The binder covered a mixed surface of helices, strands and loops on a TnsA endonuclease N-terminal domain-containing protein from Pseudoalteromonas. Aliphatic and aromatic side chains lay there among arginines and acidic residues. The structures and the binding effects were all computed, not measured, and may be mistaken.

The target sequence, possibly a single domain of the protein: MQQRTLRRIRRDRPVDYFYSLKNNCHVWVESTLELDFLYWLEFDERVSAYTTQPESADTPAGRYTPDVLVELQNGSSIYFDPHPYKYVHSKTFINKFTEKARYIERLTGRPVRIVTEKDLNPITIGNFKTLYPYLRTEPSEVHKLLPLGNSFPTTFGDLRKQAESIGIRPFVPFALLAHSHIGFDNTVKLSDSTQLRN

The starting design, a minibinder of 84 residues: MSKEFEKSLLEYLEMLLEFSLGSYFAFEYALKLALAYAKENGYDIKVTDEEAEEIFELMEEYIKTGDKKYLKAIVDIFRKAVGR

## Variant 1: E40D

E40D, in the binder's second helix, ranked worse than the starting design. Aspartate kept the negative charge on a side chain one methylene shorter. Neither design could be placed reliably on the target, so no contact accounted for the difference.

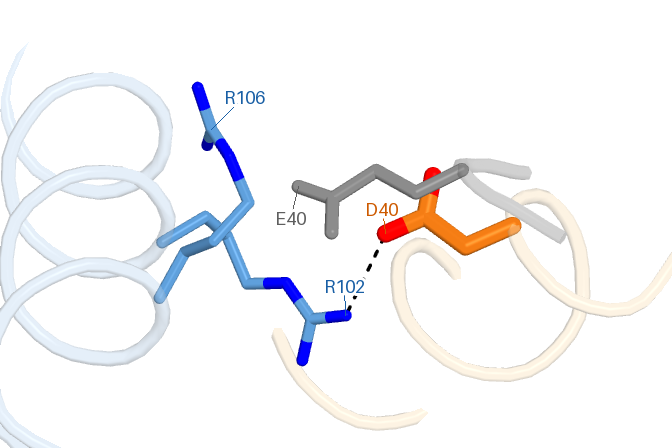
E40D with target Arg102 and Arg106, showing the old side chain in gray, the new one in orange and target residues in blue. Throughout, dashed lines are the polar contacts of just the one model drawn; the text goes by what most predictions agree on, which may be fewer bonds.

## Variant 2: K32H

With K32H, also in the second helix, the ranking was essentially unchanged. A flexible, positively charged side chain became a shorter, mostly neutral ring, but the binder's position was uncertain with either. The starting design remained the running best.

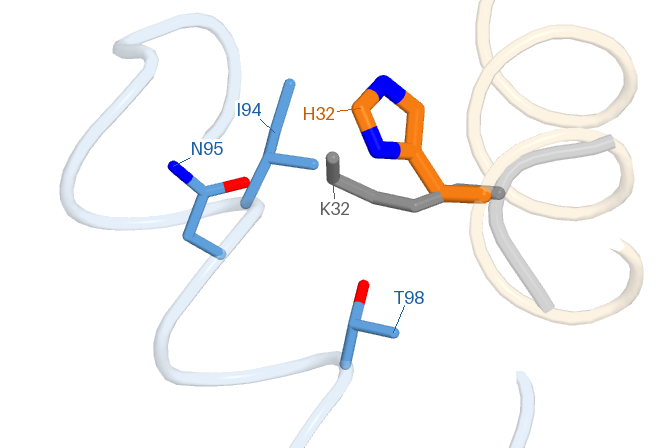
K32H shown with target Ile94, Asn95 and Thr98.

## Variant 3: M15F

The first-helix variant M15F was predicted to bind worse. Phenylalanine is bulkier and less adaptable than methionine, though without a dependable model of either complex, a steric explanation was only a guess. Methionine stayed.

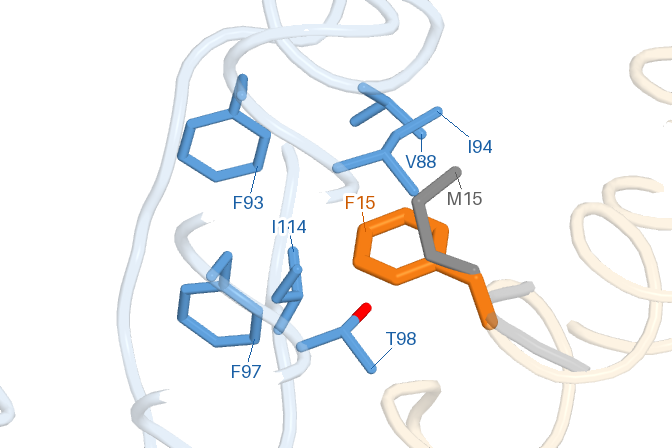
M15F, with the old binder laid onto the new pose, and target residues including Phe93, Ile94 and Phe97.

## Variant 4: S20D

S20D, in the loop between the binder's first two helices, ranked better. The serine design had no settled placement, whereas this one took up a defined position, with its Asp20 just grazing target Arg46. A carboxylate plausibly suited a surface bearing several arginines, and aspartate may also have steadied the turn, but so faint a contact hardly explained the gain alone. The variant became the running best, and S20D was carried forward.

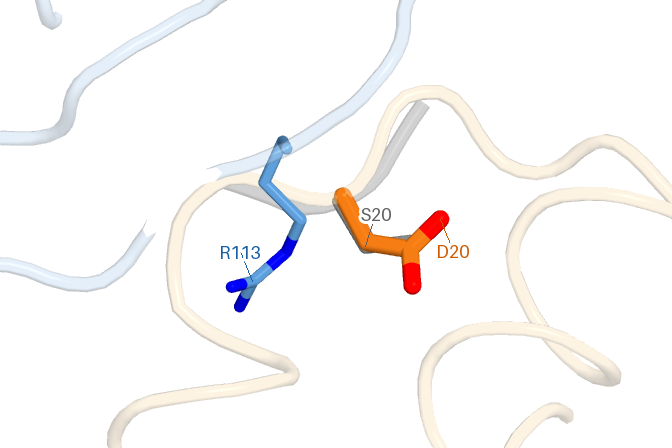
S20D shown with target Arg113.

## Variant 5: S23H

Predicted binding was far weaker with S23H, further along the same loop. Binder Ser23 had rested against target Asp119 and formed a hydrogen bond to it; with histidine, the complex was no longer well defined. A small hydroxyl can approach a carboxylate closely, and the imidazole probably needed more room than this spot allowed.

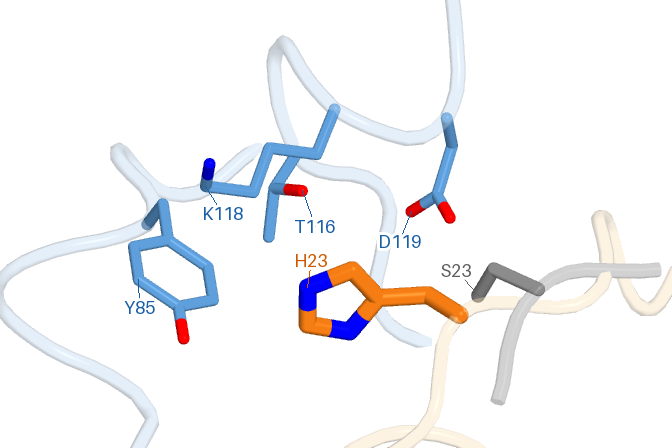
S23H with target Tyr85, Thr116, Lys118 and Asp119.

## Variant 6: Y37E

Y37E, in the second helix, was expected to reduce affinity sharply. Binder Tyr37 had lain against target Arg102, and the glutamate variant had no trustworthy placement. An acid near an arginine looks attractive on paper, but arginine also offers a flat guanidinium group and an aliphatic stem. The broad face of the ring apparently served it better than another charge did.

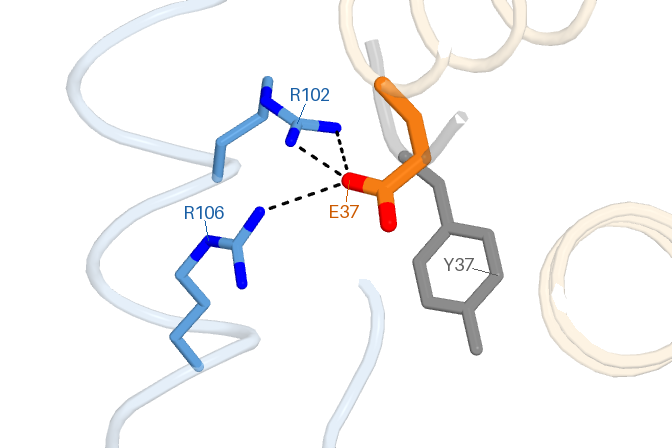
Y37E shown with target Arg102 and Arg106.

## Variant 7: L33A

The L33A variant ranked far below the running best. Binder Leu33, one helical turn before Tyr37, had also leaned on target Arg102, and trimming it to a methyl group left the binding mode unresolved. Alanine is comfortable in a helix, so lost nonpolar packing seemed the likelier cause.

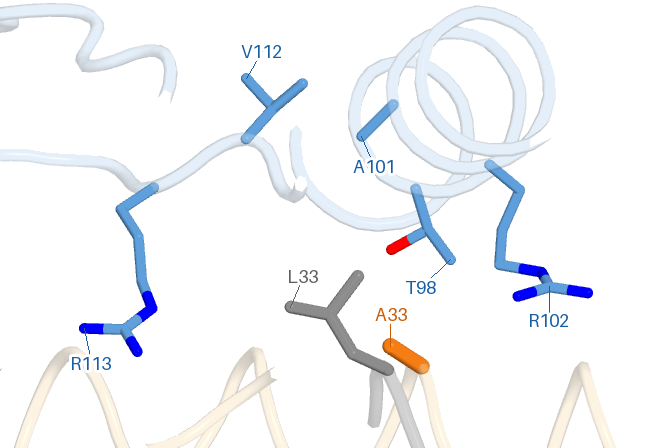
L33A with target Thr98, Ala101, Arg102, Val112 and Arg113.

## Variant 8: E40D

E40D, this time made in the design carrying S20D, ranked worse. In that background, binder Glu40 had pressed against target Arg102 and formed salt bridges with both Arg102 and Arg106. The aspartate variant could not be positioned with confidence. Since the charge was conserved, the loss suggested a problem of reach, perhaps compounded by aspartate's lower preference for helices.

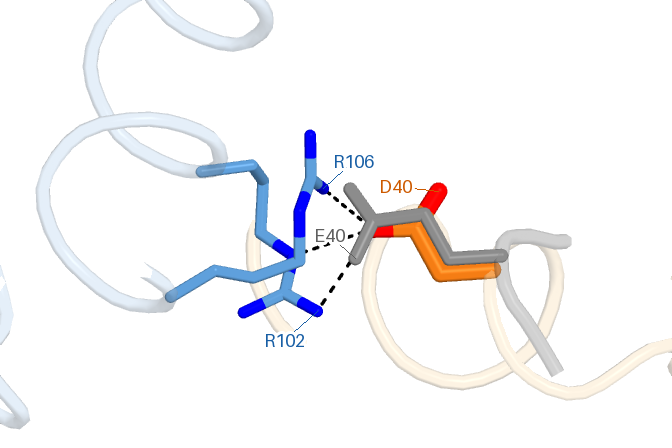
E40D alongside target Arg102 and Arg106.

## Variant 9: L17V

L17V, in the first helix, made predicted binding much weaker. Binder Leu17 had made no consistent contact with the target, yet with valine the whole placement became doubtful. The contacts did not explain this. Valine, shorter and branched close to the backbone, may have disturbed the helix or the binder's own packing just ahead of the loop.

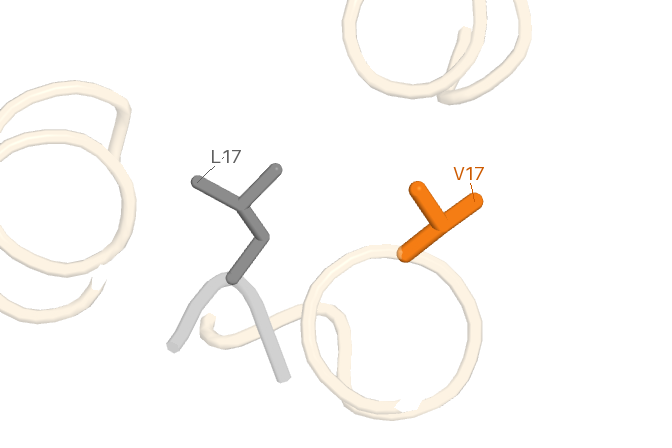
L17V, with the variant laid onto the earlier design's pose and no target residue near enough to draw.

## Variant 10: F25E

The F25E variant was predicted to bind far worse. Near the start of the second helix, binder Phe25 had nestled among target Tyr85, Val88, Ile94 and Ile114. With glutamate, no convincing complex emerged. Burying a carboxylate in such a nonpolar patch would strip away its water without supplying a countercharge, which probably added to the cost of losing the ring.

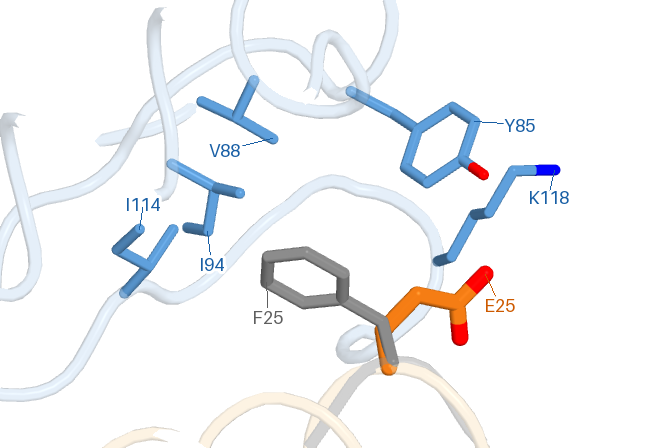
F25E laid onto the earlier design's pose, with target Tyr85, Val88, Ile94, Ile114 and Lys118.

## Variant 11: L16K

L16K, in the first helix, ranked much worse. Binder Leu16 had formed a hydrogen bond to target Arg113 through its backbone, and the lysine variant had no secure position on the target. Lysine has the same backbone atoms, so the effect on that bond was presumably indirect. A positive charge near the arginine, or the loss of leucine's support for the helix, could have been responsible.

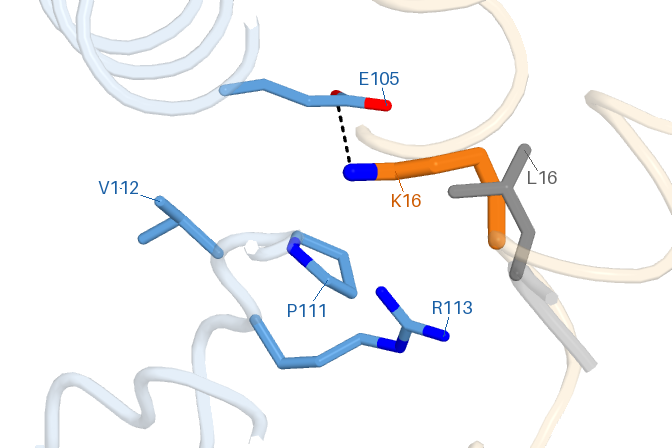
L16K with target Glu105, Pro111, Val112 and Arg113.

## Variant 12: F19L

F19L, at the beginning of the loop, was expected to reduce affinity greatly. Binder Phe19 had occupied a pocket lined by target Leu41, Val47, Leu72, Ile78 and Phe80, touching Asp44 and Arg46 there as well. With leucine, the arrangement of the two proteins became uncertain. Hydrophobicity alone was apparently not enough, and the pocket seemed to need the size and flat shape of the ring.

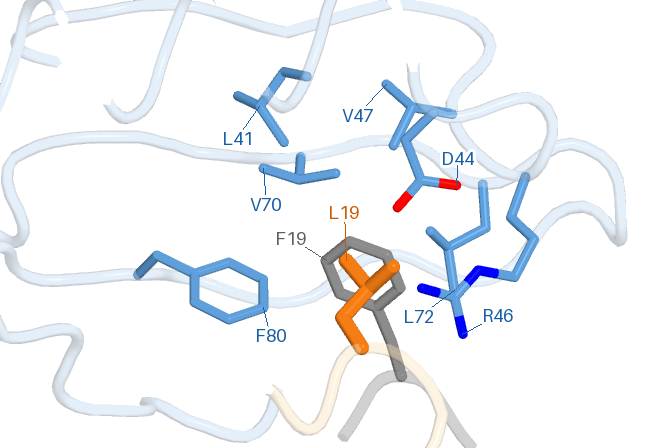
F19L with target residues including Leu41, Val47, Val70, Leu72 and Phe80.

## Variant 13: F19T

F19T, at the same position, ranked far worse than the running best. It removed the ring from that largely nonpolar pocket, and no reliable contacts could be assigned to the threonine. Small and partly polar, threonine probably shared leucine's inability to fill the space. Phenylalanine was retained.

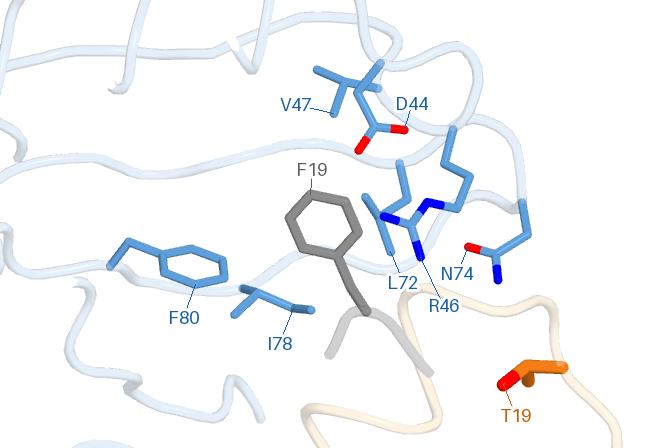
F19T laid onto the earlier design's pose, with target residues including Val47, Leu72, Ile78 and Phe80.

## Variant 14: E40N

Predicted binding fell steeply with E40N. The neutral amide could not reproduce the salt bridges from binder Glu40 to target Arg102 and Arg106, and the modelled complex lost its definition. Aspartate, of similar length but still charged, had cost less. Together, these substitutions suggested that both length and charge mattered here.

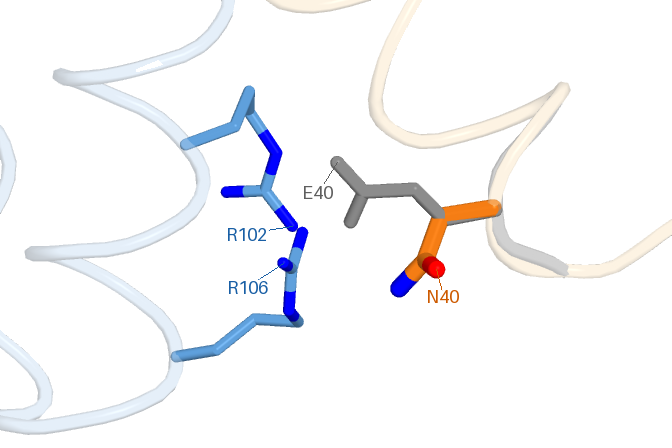
E40N laid onto the earlier design's pose, with target Arg102 and Arg106.

## Variant 15: Y29Q

Y29Q, in the second helix, ranked far better. Binder Tyr29 had sat against target Ile94, Phe97, Thr98 and Arg113, with a hydrogen bond to the backbone of target Val112. Gln29 instead formed hydrogen bonds to target Arg113 and to the backbone of target Ile114, and also lay against that isoleucine. Elsewhere, binder Glu18 gained a hydrogen bond from its backbone to target Arg46.

A glutamine amide can both donate and accept hydrogen bonds, which suits the exposed backbone of a strand. The slimmer side chain may also have let the binder settle more closely, consistent with the added contact some distance away. This variant became the running best.

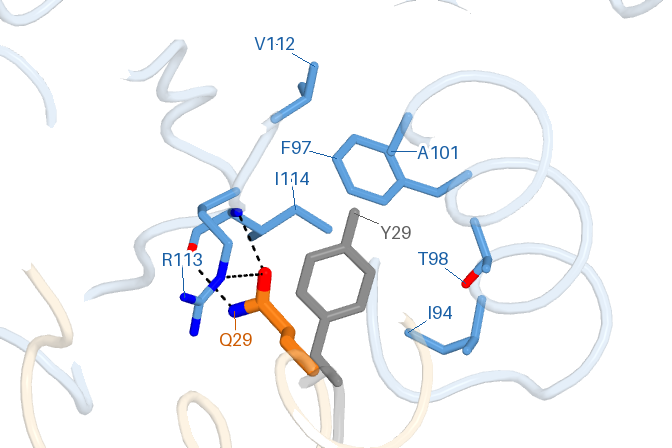
Y29Q with target residues including Ile94, Phe97, Val112, Arg113 and Ile114.

## The best design and what the target favored

The best design overall carried S20D+Y29Q. It ranked far better than the start, and its interface was predicted with confidence.

Its sequence: MSKEFEKSLLEYLEMLLEFDLGSYFAFEQALKLALAYAKENGYDIKVTDEEAEEIFELMEEYIKTGDKKYLKAIVDIFRKAVGR

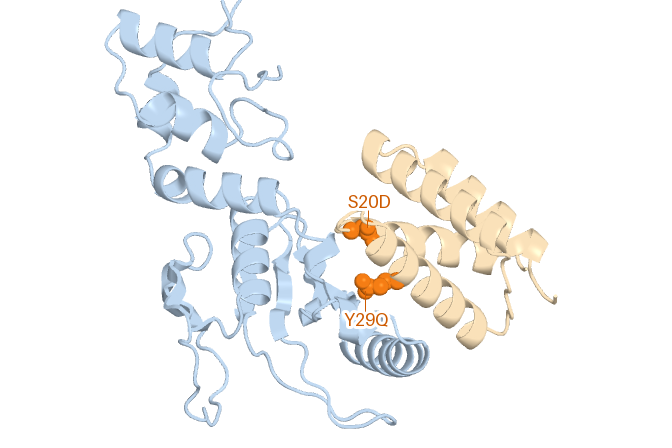
The whole final complex, with the target in pale blue, the binder in pale orange and the side chains changed by S20D+Y29Q as orange spheres.

The predictions favored two aromatic anchors on the binder: Phe19 in the pocket around target Leu41, Val47 and Phe80, and Phe25 on the patch around target Tyr85 and Ile94. Between the anchors, they favored an aspartate at binder position 20, which in the final model formed a salt bridge with target Arg113, and a small hydroxyl at position 23 for target Asp119. Binder Leu21 added packing against target Trp40 and Val115, although it was never varied.

Along the target strand bearing Arg113 and Ile114, the preference was for hydrogen-bonding partners, with glutamine well ahead of tyrosine at binder position 29. The backbones of binder Leu16 and Ala26 engaged the same arginine. Around target Arg102, the models favored a combination of packing and charge: the binder's Leu33 and Tyr37 supplied nonpolar and aromatic surface, while its Glu40 was long enough to pair with both that arginine and target Arg106.

The predictions argued against shrinking binder Phe19 or Leu33, putting a bulky ring at position 23, introducing an acid at position 25 or 37, and shortening Glu40, especially with loss of its charge. They also favored keeping the binder's Leu16 and Leu17, whose side chains may have mattered by holding the contacting residues in place.